Aspartate Kinase and a Nanobody: Learning an Interface One Substitution at a Time

The target is aspartate kinase from a Lachnospiraceae bacterium, an enzyme that phosphorylates aspartate at the start of the pathway to several amino acids. The chain used here may be only one domain of it.

Target sequence: MTGVAADKNTARISVIGVEDKPGIAFRIFDTLAGNNINVDIILQSVGREGTKDISFTVASDDLENAIRILEENKKRLTIQDITWNEKVAKLSIVGAGMMSNPGVAAKMFDSLYNSRVNINMISTSEIRITVLVAEDDIEQAMIAVHDGFALAD

The binder is a nanobody, a single antibody domain that usually meets its target through three loops, CDR1, CDR2 and CDR3. Both chains are numbered sequentially.

Starting design: EVQLVESGGGLVQAGGSLRLSCAASGFTGRPYADYWYRQAPGKEREWVAAILRGGSTYYADSVKGRFTISRDNSKNTVYLQMNSLKPEDTAVYYCNVGVTLRGGYGYEYWGQGTQVTVSS

Here is the predicted structure of the unmutated complex.
Amino acid sequence: MTGVAADKNTARISVIGVEDKPGIAFRIFDTLAGNNINVDIILQSVGREGTKDISFTVASDDLENAIRILEENKKRLTIQDITWNEKVAKLSIVGAGMMSNPGVAAKMFDSLYNSRVNINMISTSEIRITVLVAEDDIEQAMIAVHDGFALAD
Amino acid sequence: EVQLVESGGGLVQAGGSLRLSCAASGFTGRPYADYWYRQAPGKEREWVAAILRGGSTYYADSVKGRFTISRDNSKNTVYLQMNSLKPEDTAVYYCNVGVTLRGGYGYEYWGQGTQVTVSS
Repeated sequence: MTGVAADKNTARISVIGVEDKPGIAFRIFDTLAGNNINVDIILQSVGREGTKDISFTVASDDLENAIRILEENKKRLTIQDITWNEKVAKLSIVGAGMMSNPGVAAKMFDSLYNSRVNINMISTSEIRITVLVAEDDIEQAMIAVHDGFALAD
Repeated sequence: EVQLVESGGGLVQAGGSLRLSCAASGFTGRPYADYWYRQAPGKEREWVAAILRGGSTYYADSVKGRFTISRDNSKNTVYLQMNSLKPEDTAVYYCNVGVTLRGGYGYEYWGQGTQVTVSS
């Protein structure tokens, strides 16, 4: 069964200018996990001059502590700067066979595009597609996706 | 524009005290968190202390019991009270402030630093 879920209790963190070497992402997330901070929706992108940027989400209640832990470990983790956005929300669609049906993701994105909702990050699995949108857009995004898939409440 | 101005540095004898200030301007509301860092000659910048929005404080082991971070929200100013200073505390001290801007996006900003010199 396909469903739509929203989570407004989320924030995005980006760590900037991390060394582009094997194991660095693991060390960052291991450090956060060791401090009882769960992360999800991870995106890495190419930085400048042999570095990369890593973005991920945490629960809103964890944002302040996550930033502190990263600050305390900035040198060891090779982080140059930390940025964040606390006005984001997660929107998910859930249903069996999501990744075996390539049209589902495209339909979700088309529904959001037609409603002028910008997508900040994407995460997919066999049963779930999750996007990150501005917090102010979450209600519009939920309606757009629900109507685009003709879902029952 | 967010601006941070550190002050209160200077020359002091070992065992002495100094109080550093970091006045922040160019944003509304409280900072998300405030940090002090320091950088000694020939060394990498290191974290010293943090004060979170809720008032919780954290310190590097090398300064616990000697330094106290505090904040005056009415003045948007963060302080670092440094007692029992040692020659190894000699460094440029920087404040760093996390600020949430329009649209919920947050950045860290750095001050220009204030020199602390502890003579033996």

Every structure and every outcome below is computed, not measured, so each statement about binding is a prediction.

The site combines a target helix, from Leu63 to Lys75, with a neighboring strand and loop, from Ile82 to Lys87. Leu63, Ile67 and Trp84 offer a greasy surface. Around them sit acids (Glu64, Glu71, Glu72, Glu86) and bases (Arg68, Lys74, Lys75, Lys87). In the starting model, CDR1 and CDR2 lie mostly on the helix, while CDR3 runs along the strand and loop. Binder framework residues Tyr37, Glu44 and Trp47 also touch the helix. Each variant below is compared with the working design, the best one so far.

1. What happens when two neighbors in CDR3 change together, Tyr105 to Trp and Gly106 to Lys? The variant is predicted to bind much worse, and the working design stays as it is. Before the change, the binder's Tyr105 packs against target Asn85, and Gly106 pairs backbone to backbone with target Trp84. Afterward the model cannot place the binder with confidence, so there are no new contacts to read. One possible reason is that Lys adds a long side chain where Gly has none, but the pair cannot be separated.

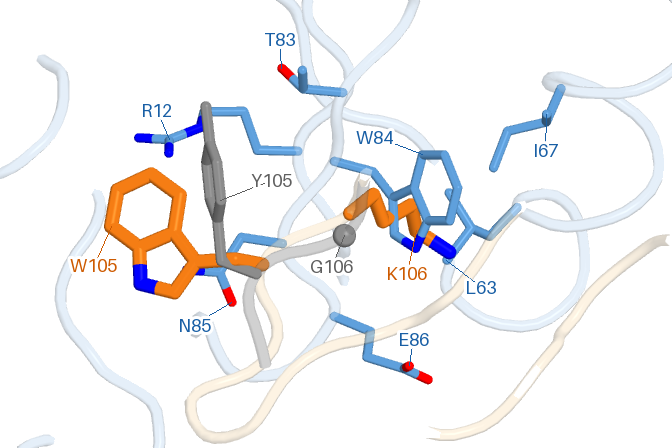
Tyr105 to Trp and Gly106 to Lys in the binder, laid onto the earlier design's pose, with target residues including Thr83, Trp84, Asn85 and Glu86; the old side chains are gray, the new ones orange and the target's residues blue. Dashes in these pictures mark polar contacts in a single prediction; only those that persist from model to model count as bonds in the text.

2. Can CDR1 take a larger ring, Tyr35 to Trp, while CDR3 changes Gly104 to Ser? This variant too is predicted to bind much worse, and it is not kept. In the working design, Tyr35 rests on target Glu71, and Gly104 shares a backbone-to-backbone hydrogen bond with target Glu86. The new model gives no reliable placement. Both substitutions add bulk, which may be the trouble, though nothing here says which matters more.

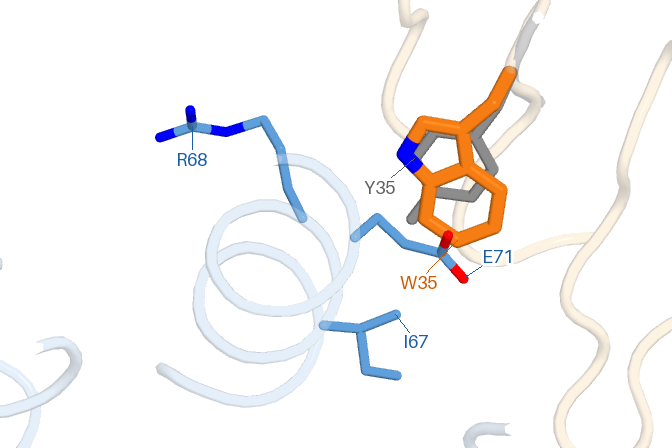
Tyr35 to Trp, laid onto the earlier design's pose, with target residues Ile67, Arg68 and Glu71.

3. What if Gly54 in CDR2 becomes Ser and Glu108 in CDR3 becomes His? The variant is predicted to bind better, so both substitutions carry forward. Glu108 forms a salt bridge with target Lys74 and packs on Trp84, but it also sits close to Glu71, another negative charge. His108 gives up the salt bridge, keeps the packing on Trp84 and hydrogen-bonds to Glu71. Relief from that repulsion probably helps. Ser54 touches Glu64 only lightly, as Gly54 does. Elsewhere, binder Arg53 gains a salt bridge with Glu86 and Tyr105 loses its packing on Asn85. The two substitutions share the credit.

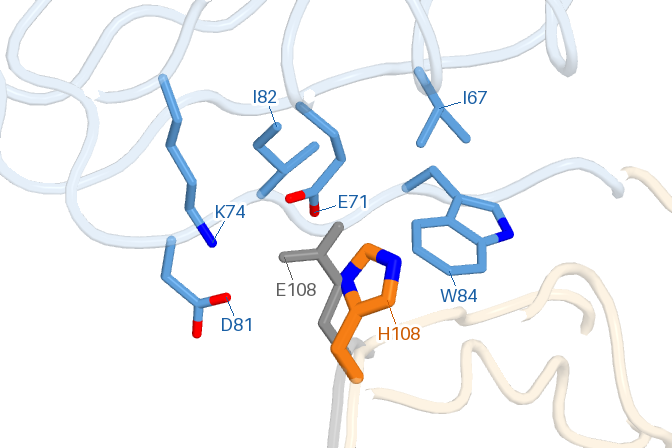
Glu108 to His, with target residues including Glu71, Lys74, Ile82 and Trp84.

4. Does one extra carbon matter at the base of CDR3, Val99 to Ile? The variant is predicted to bind about as well as the working design, which therefore stays. Val99 only grazes target Trp84, and so does Ile99. A small greasy residue replaces another at the margin of the interface, so a flat result is unsurprising.

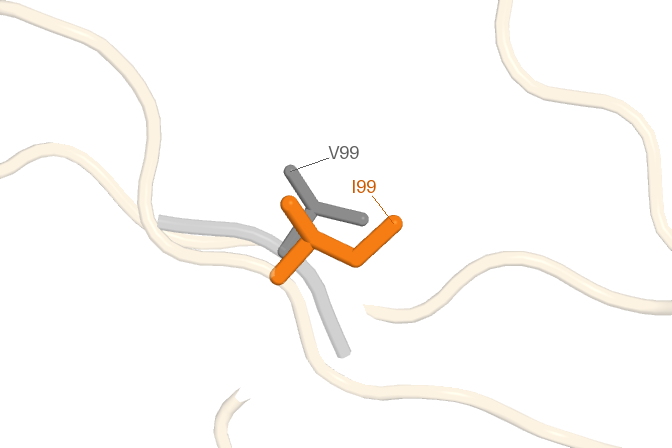
Val99 to Ile, with no target residue close enough to be drawn.

5. How does CDR2 respond to two positive charges, Leu52 to Arg and Ser54 to Lys? It is predicted to bind much worse, and the working design is unchanged. Leu52 packs on target Glu64 and Arg68, while Ser54 lightly touches Glu64. The new model has no trustworthy placement. Acidic Glu64 might seem to invite a positive charge, but Arg68 is also there and would repel one, which may contribute. The effects of the two substitutions remain tangled.

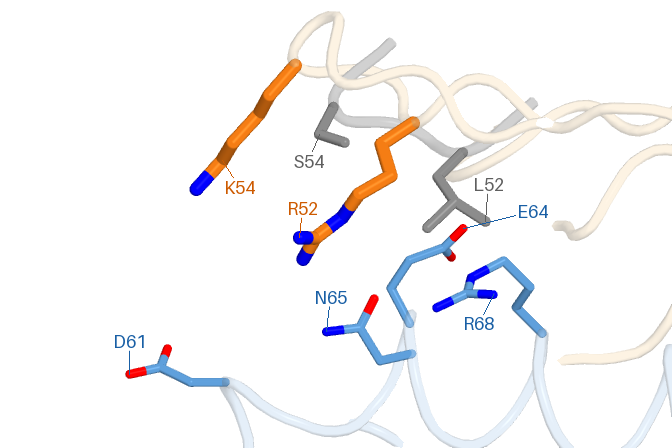
Leu52 to Arg and Ser54 to Lys, with target residues Asp61, Glu64, Asn65 and Arg68.

6. Is the aromatic ring needed near the end of CDR3, or will Tyr107 to Leu do? The variant is predicted to bind about equally well, and the substitution is not adopted. Tyr107 makes only light contact with target Ile82, Thr83 and Trp84, and Leu107 does the same. Binder His108 gains a hydrogen bond to the backbone of Ile82, without a clear predicted benefit. The ring seems to do little here.

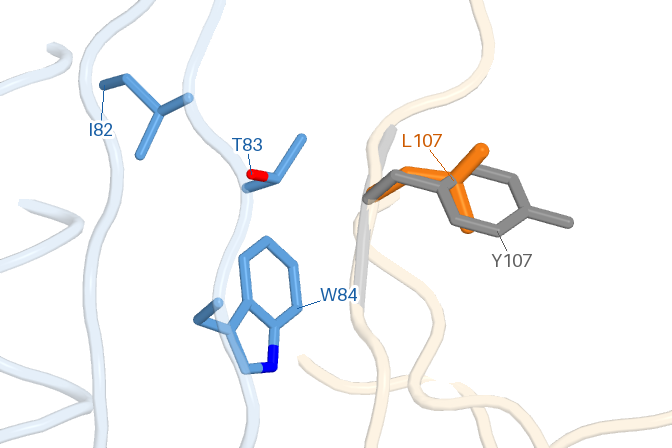
Tyr107 to Leu, with target residues Ile82, Thr83 and Trp84.

7. Could an acid in CDR2 exploit the target's Arg68, through Tyr58 to Asp? The variant is predicted to bind worse, and Tyr58 remains. Tyr58 packs on Arg68. Asp58 does form a salt bridge with Arg68, yet it also lies close to Glu72, a like charge, and that repulsion may offset the gain. Meanwhile, binder Arg53 loses a salt bridge with Glu64, and Tyr107 picks up packing on Thr83.

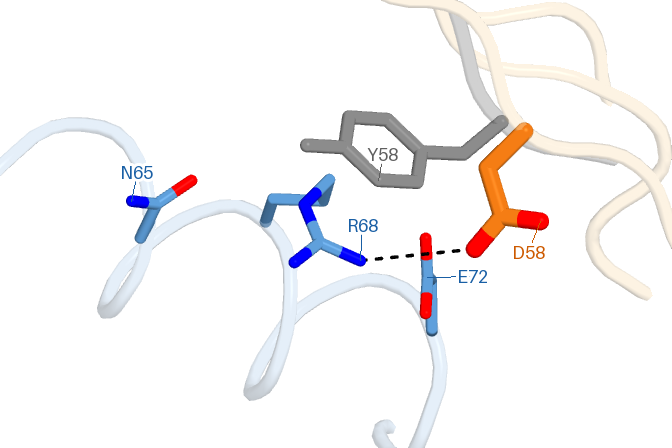
Tyr58 to Asp, with target residues Asn65, Arg68 and Glu72.

8. What does a side chain do at Gly104 when it is the only change, Gly104 to Leu? The variant is predicted to bind much worse, and Gly104 stays. This glycine in CDR3 pairs backbone to backbone with target Glu86, and with Leu the model loses a confident placement. Because nothing else changes, the predicted loss belongs to this substitution. The likeliest reason is size: Leu needs room that Gly does not.

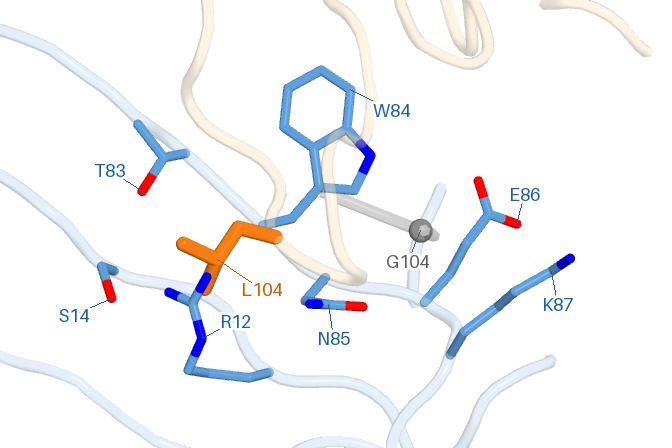
Gly104 to Leu, laid onto the earlier design's pose, with target residues including Trp84, Asn85, Glu86 and Lys87.

9. Does an acid next door change the picture, with Gly103 to Glu alongside Gly104 to Leu? The pair is predicted to bind much worse, and neither is kept. Gly103 lightly touches target Asn85 and Lys87, so an acid could in principle attract the lysine. No dependable placement emerges to show whether it does. Leu104 alone already gives a large predicted loss, so the effect of Glu103 stays unknown.

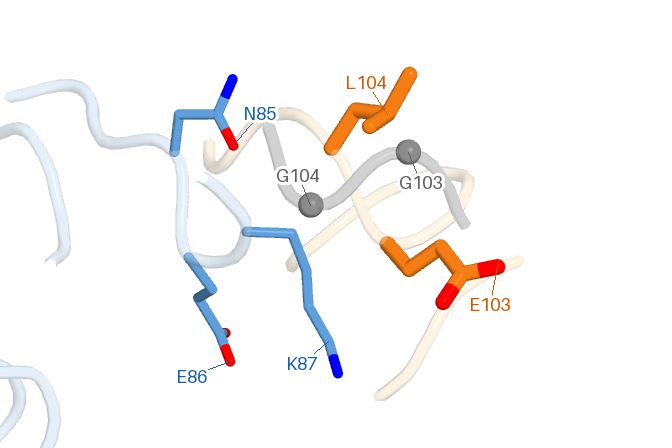
Gly104 to Leu and Gly103 to Glu, with target residues Asn85, Glu86 and Lys87.

10. What follows when CDR3 takes Leu101 to Phe and Tyr107 to Arg? The variant is predicted to bind better, and both substitutions join the working design. Neither Leu101 nor Phe101 holds a steady contact with the target. Arg107 makes the same light contacts with Ile82, Thr83 and Trp84 as Tyr107. The contacts therefore do not explain the gain, nor do they show which substitution brings it.

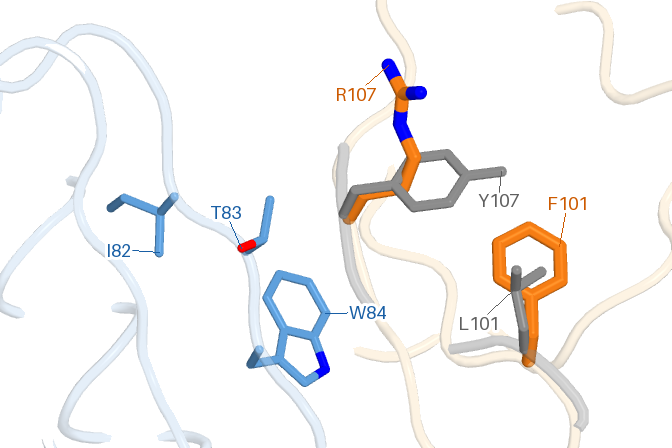
Tyr107 to Arg and Leu101 to Phe, with target residues Ile82, Thr83 and Trp84.

11. Will CDR3 accept aromatic residues at two glycines, Gly98 to Trp and Gly104 to Tyr? The variant is predicted to bind much worse, and both glycines stay. Gly98 only brushes target Trp84, while Gly104 holds its backbone pairing with Glu86. Once more the model finds no confident placement. Bulk at 104 is a plausible cause, in line with Leu there, but Trp98 may add to it.

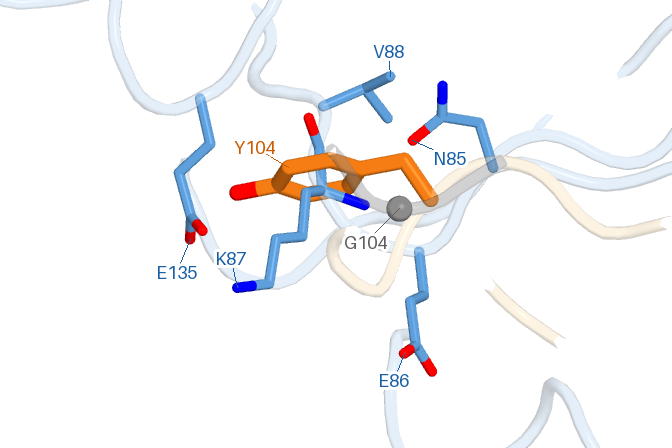
Gly104 to Tyr, laid onto the earlier design's pose, with target residues Asn85, Glu86, Lys87, Val88 and Glu135.

12. What if CDR1 trades a ring and its hydroxyl for a plain greasy side chain, Tyr32 to Leu? The variant is predicted to bind better, and Leu32 is carried forward. Tyr32 packs on target Leu63, Glu64, Ile67 and Trp84, and its side chain hydrogen-bonds to the backbone of Glu64. Leu32 loses that bond but keeps all the packing, and a greasy side chain plausibly suits Leu63, Ile67 and Trp84. Elsewhere, binder Glu44 gains a salt bridge with Lys75, and Ser54 gains hydrogen bonds to Glu64 through both its backbone and its side chain.

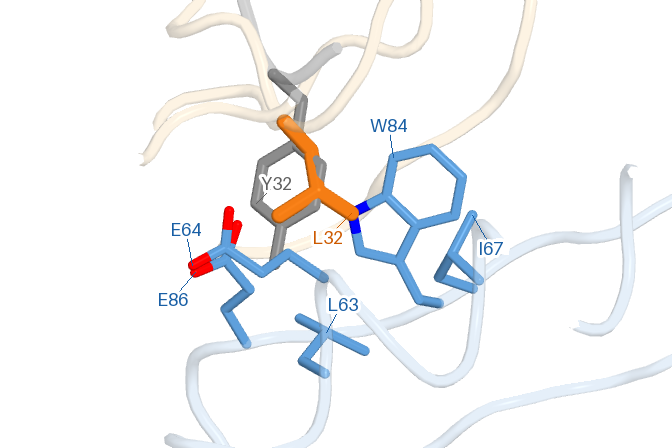
Tyr32 to Leu, with target residues Leu63, Glu64, Ile67, Trp84 and Glu86.

13. Do Val99 to Ile and Arg102 to Ser, both in CDR3, shift the balance? The variant is predicted to bind about the same, so neither is kept. Ile99 grazes Trp84 just as Val99 does. Arg102 has no steady contact, whereas the backbone of Ser102 hydrogen-bonds to target Lys87. That added bond brings no clear predicted gain.

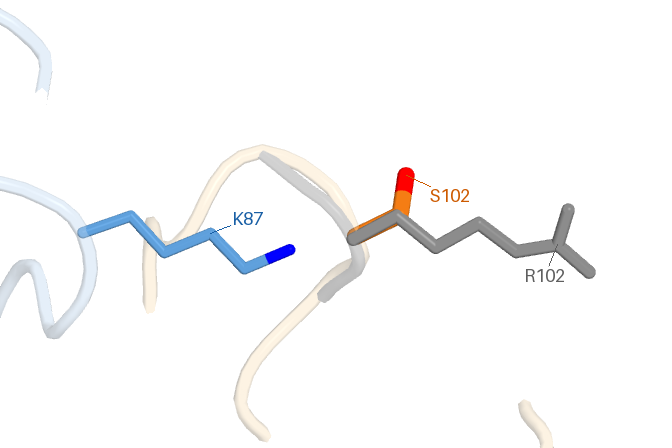
Arg102 to Ser, with target residue Lys87.

14. Can Tyr58 to Phe in CDR2 and Gly106 to His in CDR3 work together? The variant is predicted to bind much worse, and the working design holds. Tyr58 packs on target Arg68, and Gly106 pairs backbone to backbone with Trp84. No confident placement remains. Phe58 differs from Tyr only by a hydroxyl, so the bulk of His106 is the more obvious suspect, but the pair does not prove it.

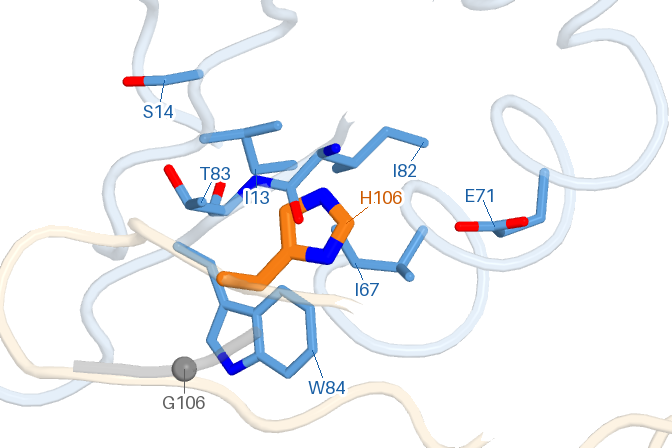
Gly106 to His, laid onto the earlier design's pose, with target residues including Ile67, Glu71, Thr83 and Trp84.

15. What becomes of CDR1 with Tyr35 to Lys, combined with Arg107 to Leu in CDR3? The variant is predicted to bind much worse, and it is not adopted. Tyr35 packs on target Arg68 and Glu71, but Lys35 keeps no steady contact with either. Leu107 retains the light contacts of Arg107. The lost packing at 35 may account for much of the drop, with repulsion from Arg68 a possible factor, though the two substitutions are not tested apart.

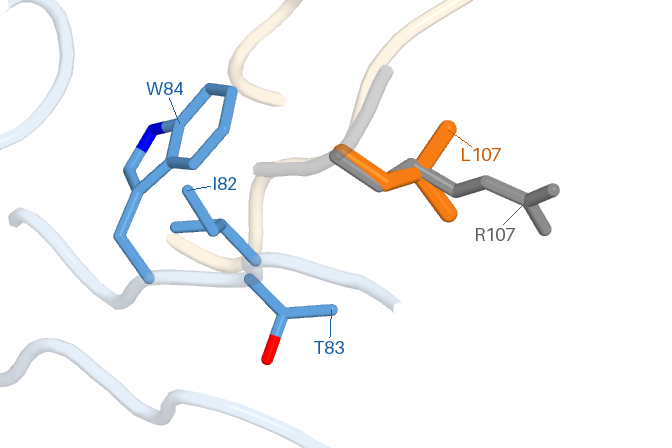
Arg107 to Leu, with target residues Ile82, Thr83 and Trp84.

The overall best is the working design that gained Leu32. It carries Leu32, Ser54, Phe101, Arg107 and His108, and is predicted to bind much better than the starting design, with moderate confidence in its interface.

Final design: EVQLVESGGGLVQAGGSLRLSCAASGFTGRPLADYWYRQAPGKEREWVAAILRSGSTYYADSVKGRFTISRDNSKNTVYLQMNSLKPEDTAVYYCNVGVTFRGGYGRHYWGQGTQVTVSS

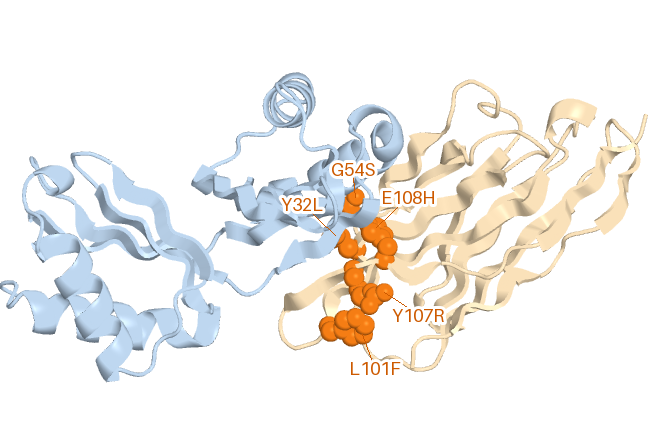
The whole final complex, with the target pale blue, the binder pale orange and the side chains that differ from the start shown as orange spheres.

What does this target want from a binder? The predictions favor a greasy side chain at 32, where Leu covers Leu63, Ile67 and Trp84. They favor keeping Tyr at 35 and 58, beside Arg68. Asp at 58 is predicted to be worse by itself, while the other replacements at these two positions are tried only in pairs. Leu52 packs on the same arginine, and adding positive charge at 52 and 54 together is best avoided.

At 108, His looks better suited than Glu because it can face Glu71 without like charge, though its gain arrives together with Ser54. In the final model, Ser54 and Arg53 engage Glu64, Arg53 also reaches Glu86, and Glu44 pairs with Lys75.

Gly104 should stay glycine: Leu alone brings a large predicted loss, and every other variant that fills this position also does badly. Gly106 probably deserves the same care, though it is changed only in pairs. Positions 99 and 107 look more forgiving, and the benefit seen with Phe101 and Arg107 remains unexplained. The broad lesson is to match greasy with greasy, check every charge against all its neighbors, and leave glycine alone where the backbone itself makes the contact.